# Nanobody swaps against a DUF2019 domain

The target, a DUF2019 domain-containing protein from Bacillota: MNKDMIELIEEFIENAIIHGKATYDGDYKRGNKAGDKLFEICQMMKENIGLAQNMLDILLCNDEPNVKIWACSIALDMGYKVIEVEKMLRKLSEMPEIGILGFDAKMILETMDKL

The starting nanobody (VHH): DVQLVESGGGLVQAGGSLRVSCAASGRTSSILSMGWFRQAPGKEREFVAAIIVSSGSTYYADSVKGRFTISRDSAKNTVYLQMNSLKPEDTAVYYCAAPSDRPLALAGYDGSYNYWGQGTQVTVSS

Structure prediction before any mutation:
Amino acid sequence: MNKDMIELIEEFIENAIIHGKATYDGDYKRGNKAGDKLFEICQMMKENIGLAQNMLDILLCNDEPNVKIWACSIALDMGYKVIEVEKMLRKLSEMPEIGILGFDAKMILETMDKL
Amino acid sequence: DVQLVESGGGLVQAGGSLRVSCAASGRTSSILSMGWFRQAPGKEREFVAAIIVSSGSTYYADSVKGRFTISRDSAKNTVYLQMNSLKPEDTAVYYCAAPSDRPLALAGYDGSYNYWGQGTQVTVSS
């Protein structure tokens, strides 16, 4: 595994968890900063499909709902593992305990046929 | 391209009600969801509410849940925020926002939104 890829995965996971917690706490400054970092990583992934698919294979298996939500959104945007991602999103959308992340999953599902 | 214009802001006493509107124009068929945000002086812009156009599903920040209602009039391409039981801490500029054709679908993240209105001031006096 490429050392640069490992560092990107770790940064992705860290910022996805920060974003979710900050959103729950109403700390939108911290949440938006974490979201901006994630968006930057997503742009790097779009520029290198091989890297992106290798990262997504790891990220989609992560147990943290916020990591899954971001990873699912990117995978759908790239047309990668669409059937599996759709199943993950349906499960997340039906979990009331994850708050806004469940709404996010629903939004992704209801808008994915417009891609 | 999409243009969003908020209206309906104003001065209201605590405990009162106010409805703000967001009219969308331009390429409105590309709007799949809408959000409301607010920003008080010296504070970060914060999420208030969101609606998914196709289903009408909604989500609210905890600070406004039970007091605010987001709704949509598809015939007018307009989204509303009905604000009841207003408190001085609700004083802010209220912005409506919409993602581009390919939403990130993260309602509480302001980077998910590509189109923003110029805002409408809501002032709640004690």

The site is largely helical. The binder's CDR2 lies against target Phe103, Lys106, Met107 and Glu110, its CDR3 reaches Asn32, Asp36, Trp70 and Asp77, and its framework meets Tyr28 and Lys29.

All structures and binding effects here are computed predictions, not measurements. Numbering is sequential along each chain and follows no antibody scheme. Each mutant is built on and compared with the reference, the best design so far.

## 1. Ala50Ser/Gly108Arg

Binder Ala50, in CDR2, rests against target Phe103, while Gly108, in CDR3, grazes target Tyr28, Asn32 and Ile100. The mutant is predicted to bind worse than the reference.

Ser50 keeps its contact. Arg108 forms a salt bridge with target Asp104 and hydrogen bonds to His19, Thr23 and Asn66. Burying polar groups may cost more than these bonds return.

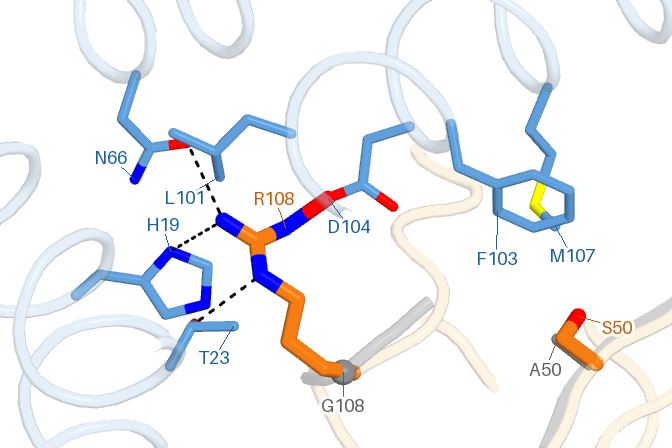
Gly108Arg and Ala50Ser near target His19, Thr23, Asn66, Phe103 and Asp104, with old side chains gray, new ones orange and target residues blue. Dashes in these pictures mark polar contacts in a single prediction; the text counts only contacts that most of the models share.

## 2. Ser33Leu/Tyr59Arg

Binder Ser33, in CDR1, touches target Met107. Tyr59, in CDR2, covers target Gly99, Ile100 and Phe103 and hydrogen-bonds to the Ile100 backbone. Together, the swaps appear to disfavor binding strongly in the model.

Leu33 still meets Met107, but Arg59 retains only Phe103, and binder Phe47 loses Ile100. A flexible, charged side chain probably covers this nonpolar patch poorly.

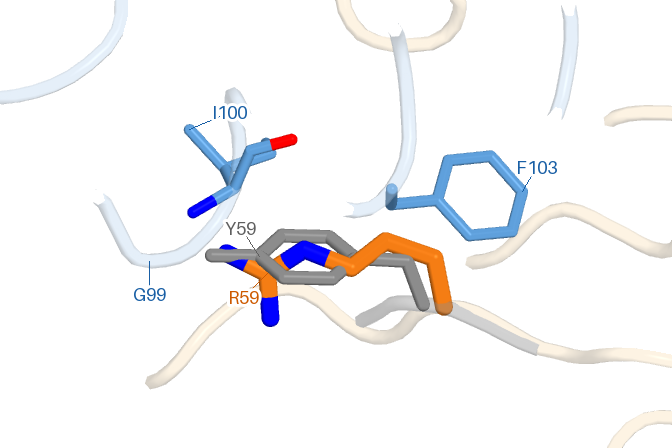
Tyr59Arg with target Gly99, Ile100 and Phe103.

## 3. Tyr59Phe/Asp110Phe

Binder Tyr59 bonds to the target Ile100 backbone through its hydroxyl, and Asp110, in CDR3, hydrogen-bonds to target Asn32. The prediction is much weaker binding.

Phe59 keeps the packing without the bond. Phe110 lies against target Phe103, Asp104 and Met107, and the binder shifts, losing framework contacts with Tyr28 and Lys29. Either the missing hydroxyl or the new ring could be responsible.

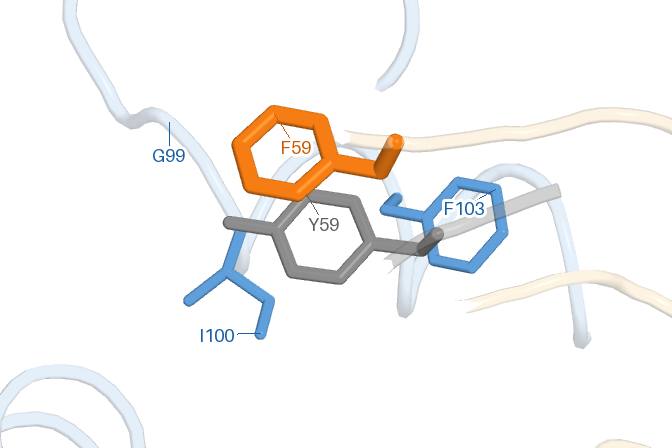
Tyr59Phe with target Gly99, Ile100 and Phe103.

## 4. Ala50Glu/Arg102Gly

Binder Ala50 faces target Phe103. Arg102, in CDR3, touches target Leu115 and holds Asp77 through a salt bridge and a bond to its backbone. Against the reference, the computed outcome is a large loss.

Glu50 puts a charge beside target Phe103 and Met107, Gly102 makes no lasting contact, and binder Ala105 and Ala107 lose nonpolar contacts. A buried acid and a looser loop are both plausible causes.

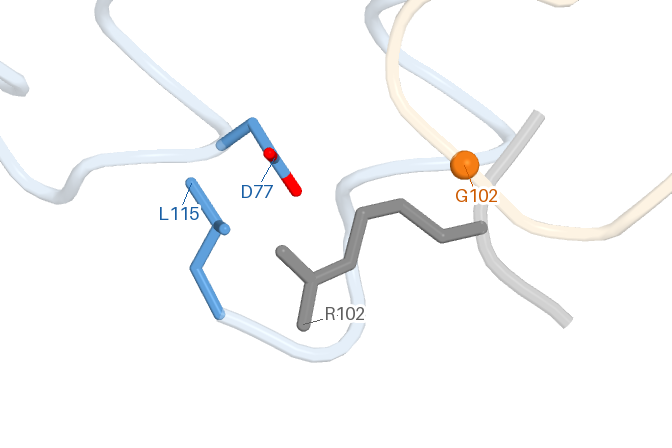
Arg102Gly with target Asp77 and Leu115.

## 5. Leu32Arg/Tyr59Asn

Binder Leu32, in CDR1, leans on target Thr111 and Lys114, while Tyr59 spans target Gly99, Ile100 and Phe103. This mutant is expected to lose affinity.

Arg32 keeps only Thr111, Asn59 gives up Gly99 and the backbone bond, and binder Arg102 loses its salt bridge. Asparagine may be too short to stand in for tyrosine.

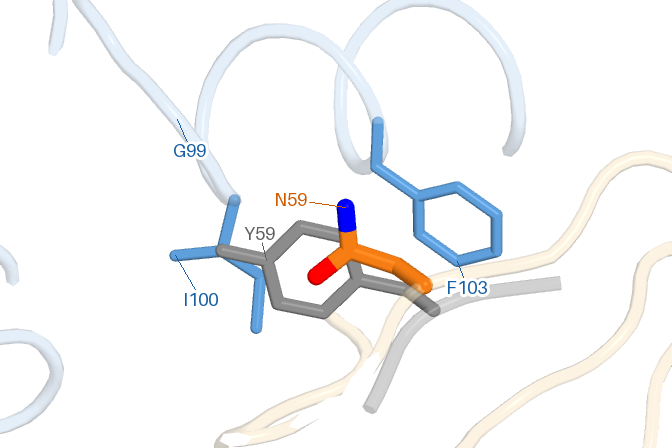
Tyr59Asn with target Gly99, Ile100 and Phe103.

## 6. Leu32Ile/Tyr109Phe

Binder Leu32 touches target Thr111 and Lys114. Tyr109, in CDR3, sits among target Asn32, Gly35, Asp36 and Trp70, hydrogen-bonding to Asp36 and the backbones of Gly35 and Asp36. Predicted binding falls below that of the reference.

Ile32 loses Lys114. Phe109 stays in place and touches target His19 and Phe39, but makes none of those bonds. The hydroxyl probably matters, though it is not tested alone.

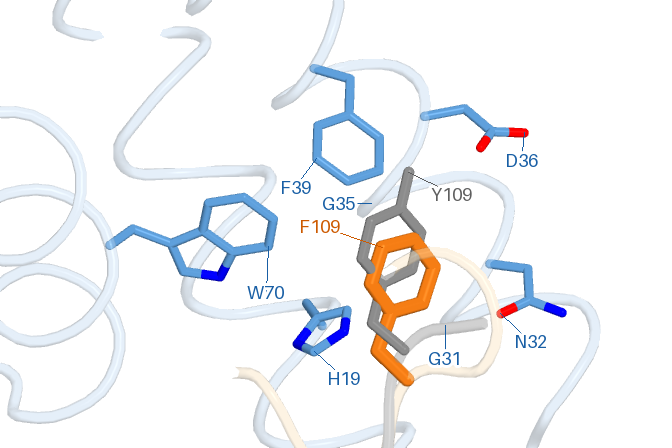
Tyr109Phe with target His19, Asn32, Gly35, Asp36, Phe39 and Trp70.

## 7. Ser57Asp/Arg102Gln

Binder Ser57, in CDR2, touches target Lys106, and Arg102 pairs with target Asp77. In the model, this combination appears to favor binding, and it becomes the reference.

Asp57 forms a salt bridge with Lys106. Gln102 only brushes target Thr111, while binder Pro103 now meets Asp77 and makes a backbone bond to Ser73. The new charge pair or the resettled loop may explain the gain. Either way, the Arg102 salt bridge looks dispensable, so its loss alone is an unlikely explanation for mutant 4.

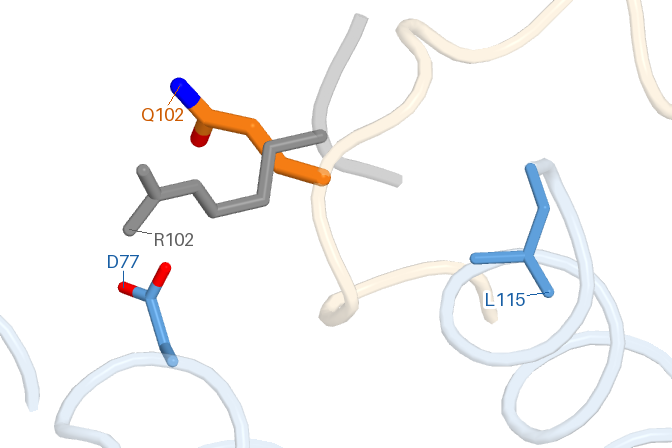
Arg102Gln with target Asp77 and Leu115.

## 8. Ala50Phe/Tyr59Asn

Binder Ala50 and Tyr59 both touch target Phe103, and Tyr59 also contacts Gly99 and Ile100. The prediction is sharply reduced binding.

Phe50 reaches target Met107, while Asn59 again drops Gly99 and the backbone bond. An extra ring at 50 does not make up for the missing tyrosine and may add crowding.

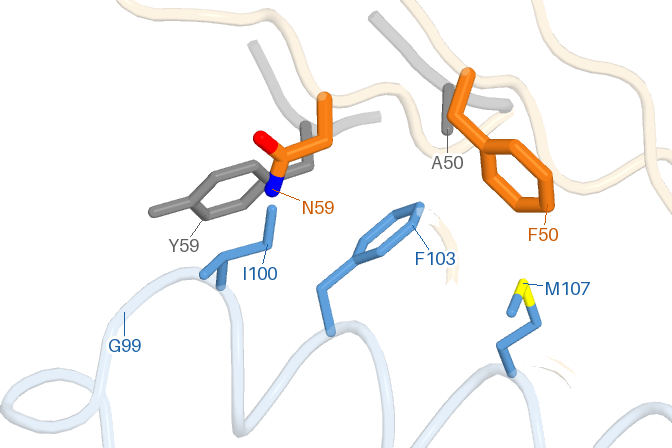
Tyr59Asn and Ala50Phe with target Gly99, Ile100, Phe103 and Met107.

## 9. Ile52Tyr/Leu106His

Binder Ile52, in CDR2, nestles among target Phe103, Lys106, Met107 and Glu110. Leu106, in CDR3, contacts target Trp70 and Asp104. The modelled result is a heavy loss relative to the reference.

Tyr52 retains only Met107, adding a bond to its backbone. His106 touches target Ile69 and Trp70 but leaves Asp104. Tyrosine may fit poorly in the isoleucine's space, and histidine may be too polar for its surroundings.

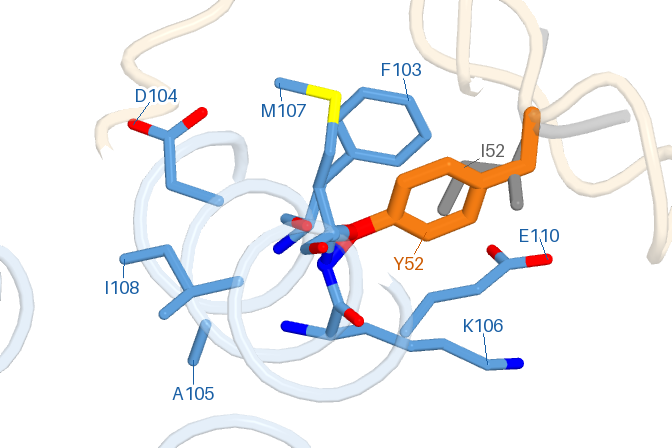
Ile52Tyr with target Phe103, Lys106, Met107 and Glu110.

## 10. Asp57Ser/Pro103Ile

Binder Asp57 pairs with target Lys106. Pro103, in CDR3, lies against target Leu76 and Asp77, its backbone bonded to Ser73. The mutant is predicted to lose affinity.

Ser57 replaces the salt bridge with a hydrogen bond. Ile103 reaches target Leu115, but both it and binder Leu104 lose their backbone bonds to Ser73. The loss could reflect the missing charge, the missing proline constraint, or both.

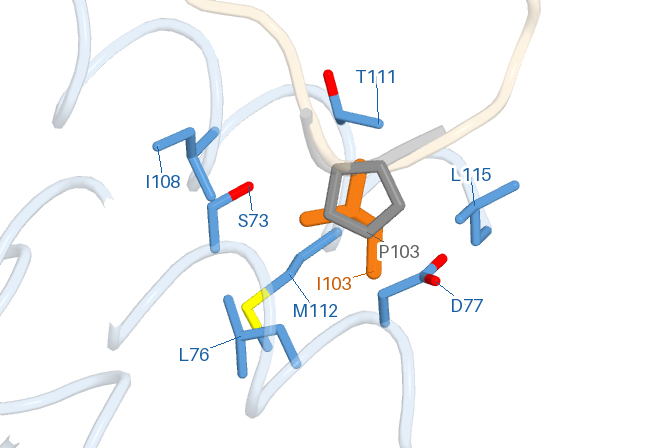
Pro103Ile with target Ser73, Leu76, Asp77 and Leu115.

## 11. Leu106Phe

Binder Leu106 sits against target Trp70 and Asp104. The mutant is predicted to bind better than the reference and takes its place.

Phe106 keeps both contacts and adds target His19, Ile69, Ser73 and Ile108. A large nonpolar ring seems to fill this pocket more completely, and this swap stands alone, so the credit is its own.

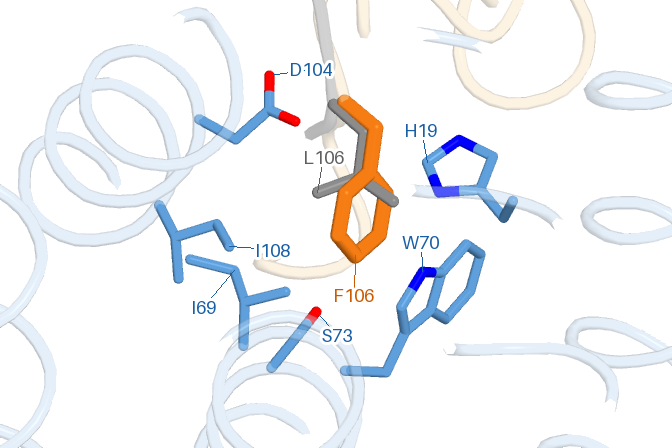
Leu106Phe with target His19, Ile69, Trp70, Ser73, Asp104 and Ile108.

## 12. Ala105Val/Asp110Glu

Binder Ala105, in CDR3, now only skims target Ser73, Asp104, Met107 and Ile108. Binder Asp110 hydrogen-bonds to target Asn32 through side chain and backbone. The pair appears to favor binding in the model and is carried forward.

Val105 settles against Met107 and Ile108, while binder Glu110 touches Asn32 without the bonds. Fuller nonpolar packing by valine is the likelier cause, though neither swap is isolated.

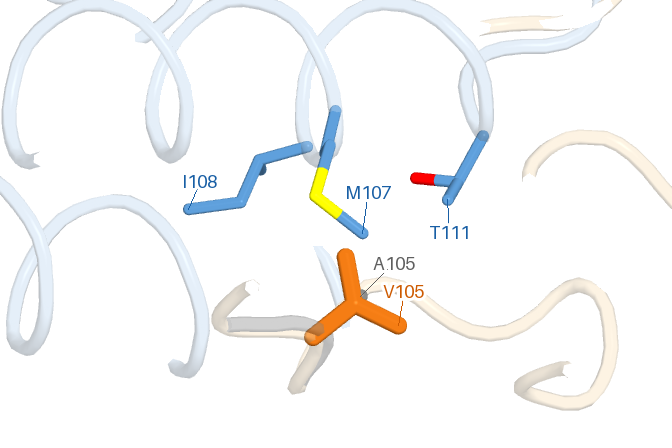
Ala105Val with target Met107, Ile108 and Thr111.

## 13. Leu104Ile

Binder Leu104, in CDR3, contacts target Phe39, Cys42, Ser73 and Ile74, with a backbone bond to Ser73. The prediction is essentially unchanged binding, and the reference stays.

Ile104 trades Cys42 for target Trp70 and Asp77, and the backbone bonds from binder positions 103 and 104 to Ser73 disappear. Similar nonpolar bulk seems sufficient, and those bonds look replaceable.

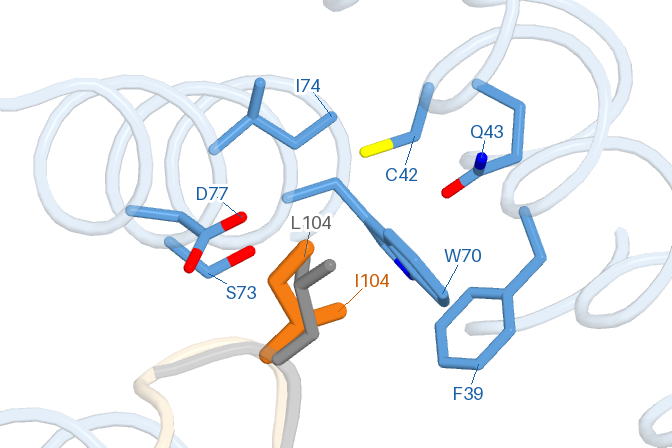
Leu104Ile with target Phe39, Cys42, Trp70, Ser73, Ile74 and Asp77.

## 14. Phe106Thr/Tyr109Thr

Binder Phe106 and Tyr109 both flank target Trp70. Phe106 also meets Ile69, Ser73 and Asp104, while Tyr109 touches His19, Asn32 and Phe39 and bonds to Gly35 and Asp36. The computed outcome is a large loss.

Thr106 retains only target Trp70 and Asp104, and Thr109 just bonds to His19. Removing both rings probably leaves much of the site unfilled.

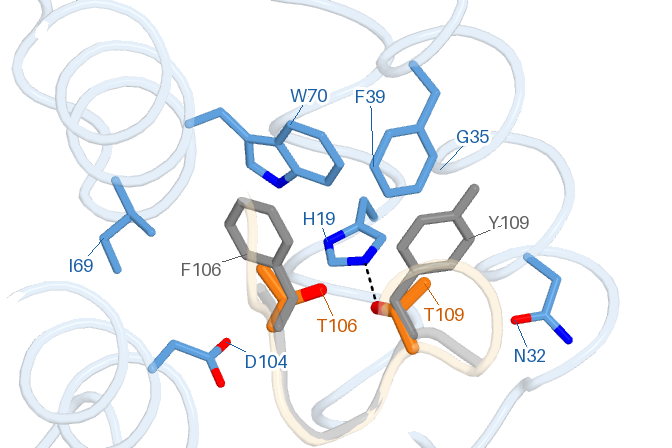
Tyr109Thr and Phe106Thr with target His19, Asn32, Gly35, Phe39, Ile69, Trp70 and Asp104.

## 15. Pro103Asn

Binder Pro103 rests on target Leu76 and Asp77 and makes a backbone bond to Ser73. This mutant is expected to lose substantial affinity.

Asn103 keeps all of these and adds a bond to target Thr111, although binder Glu44 loses one to Asn32. The contacts do not account for so large a drop. Proline may hold the loop in shape, which would also fit mutant 10.

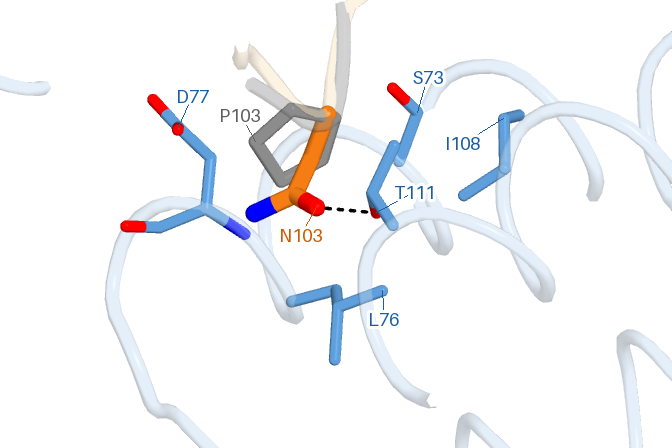
Pro103Asn with target Ser73, Leu76, Asp77 and Thr111.

## The final design

The best design is mutant 12, carrying Ser57Asp/Arg102Gln/Ala105Val/Leu106Phe/Asp110Glu. It is predicted to bind far better than the start, with a confidently modelled interface.

Its sequence: DVQLVESGGGLVQAGGSLRVSCAASGRTSSILSMGWFRQAPGKEREFVAAIIVSSGDTYYADSVKGRFTISRDSAKNTVYLQMNSLKPEDTAVYYCAAPSDQPLVFAGYEGSYNYWGQGTQVTVSS

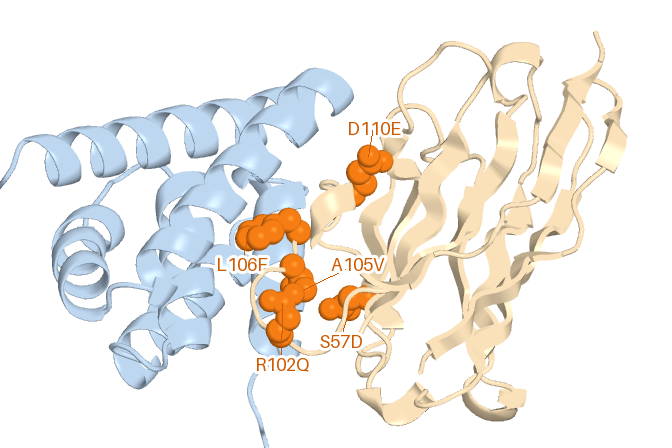
The final complex, with the target pale blue, the binder pale orange and side chains that differ from the start as orange spheres.

## What the target wants

The predictions favor a well-shaped CDR3 with nonpolar bulk. The clearest evidence supports binder Pro103 and Phe106, the latter beside target Ile69 and Trp70. Position 104 accepts leucine or isoleucine near target Phe39 and Ile74.

Paired swaps support the rest less directly. They favor binder Val105 against target Met107 and Ile108, Asp57 opposite target Lys106, and Ala50 and Ile52 against target Phe103. Tyrosines at binder 59 and 109 each supply both a ring and hydrogen bonding to the target backbone, and every mutant replacing either fares worse. Binder 102 can be glutamine, and 110 accepts either acid.

The predictions argue against shrinking the aromatic anchors, placing charge or bulk at binder 50, or replacing Pro103. Extra polar contacts alone are a poor guide, since Arg108 and Asn103 both add them in mutants predicted to bind worse.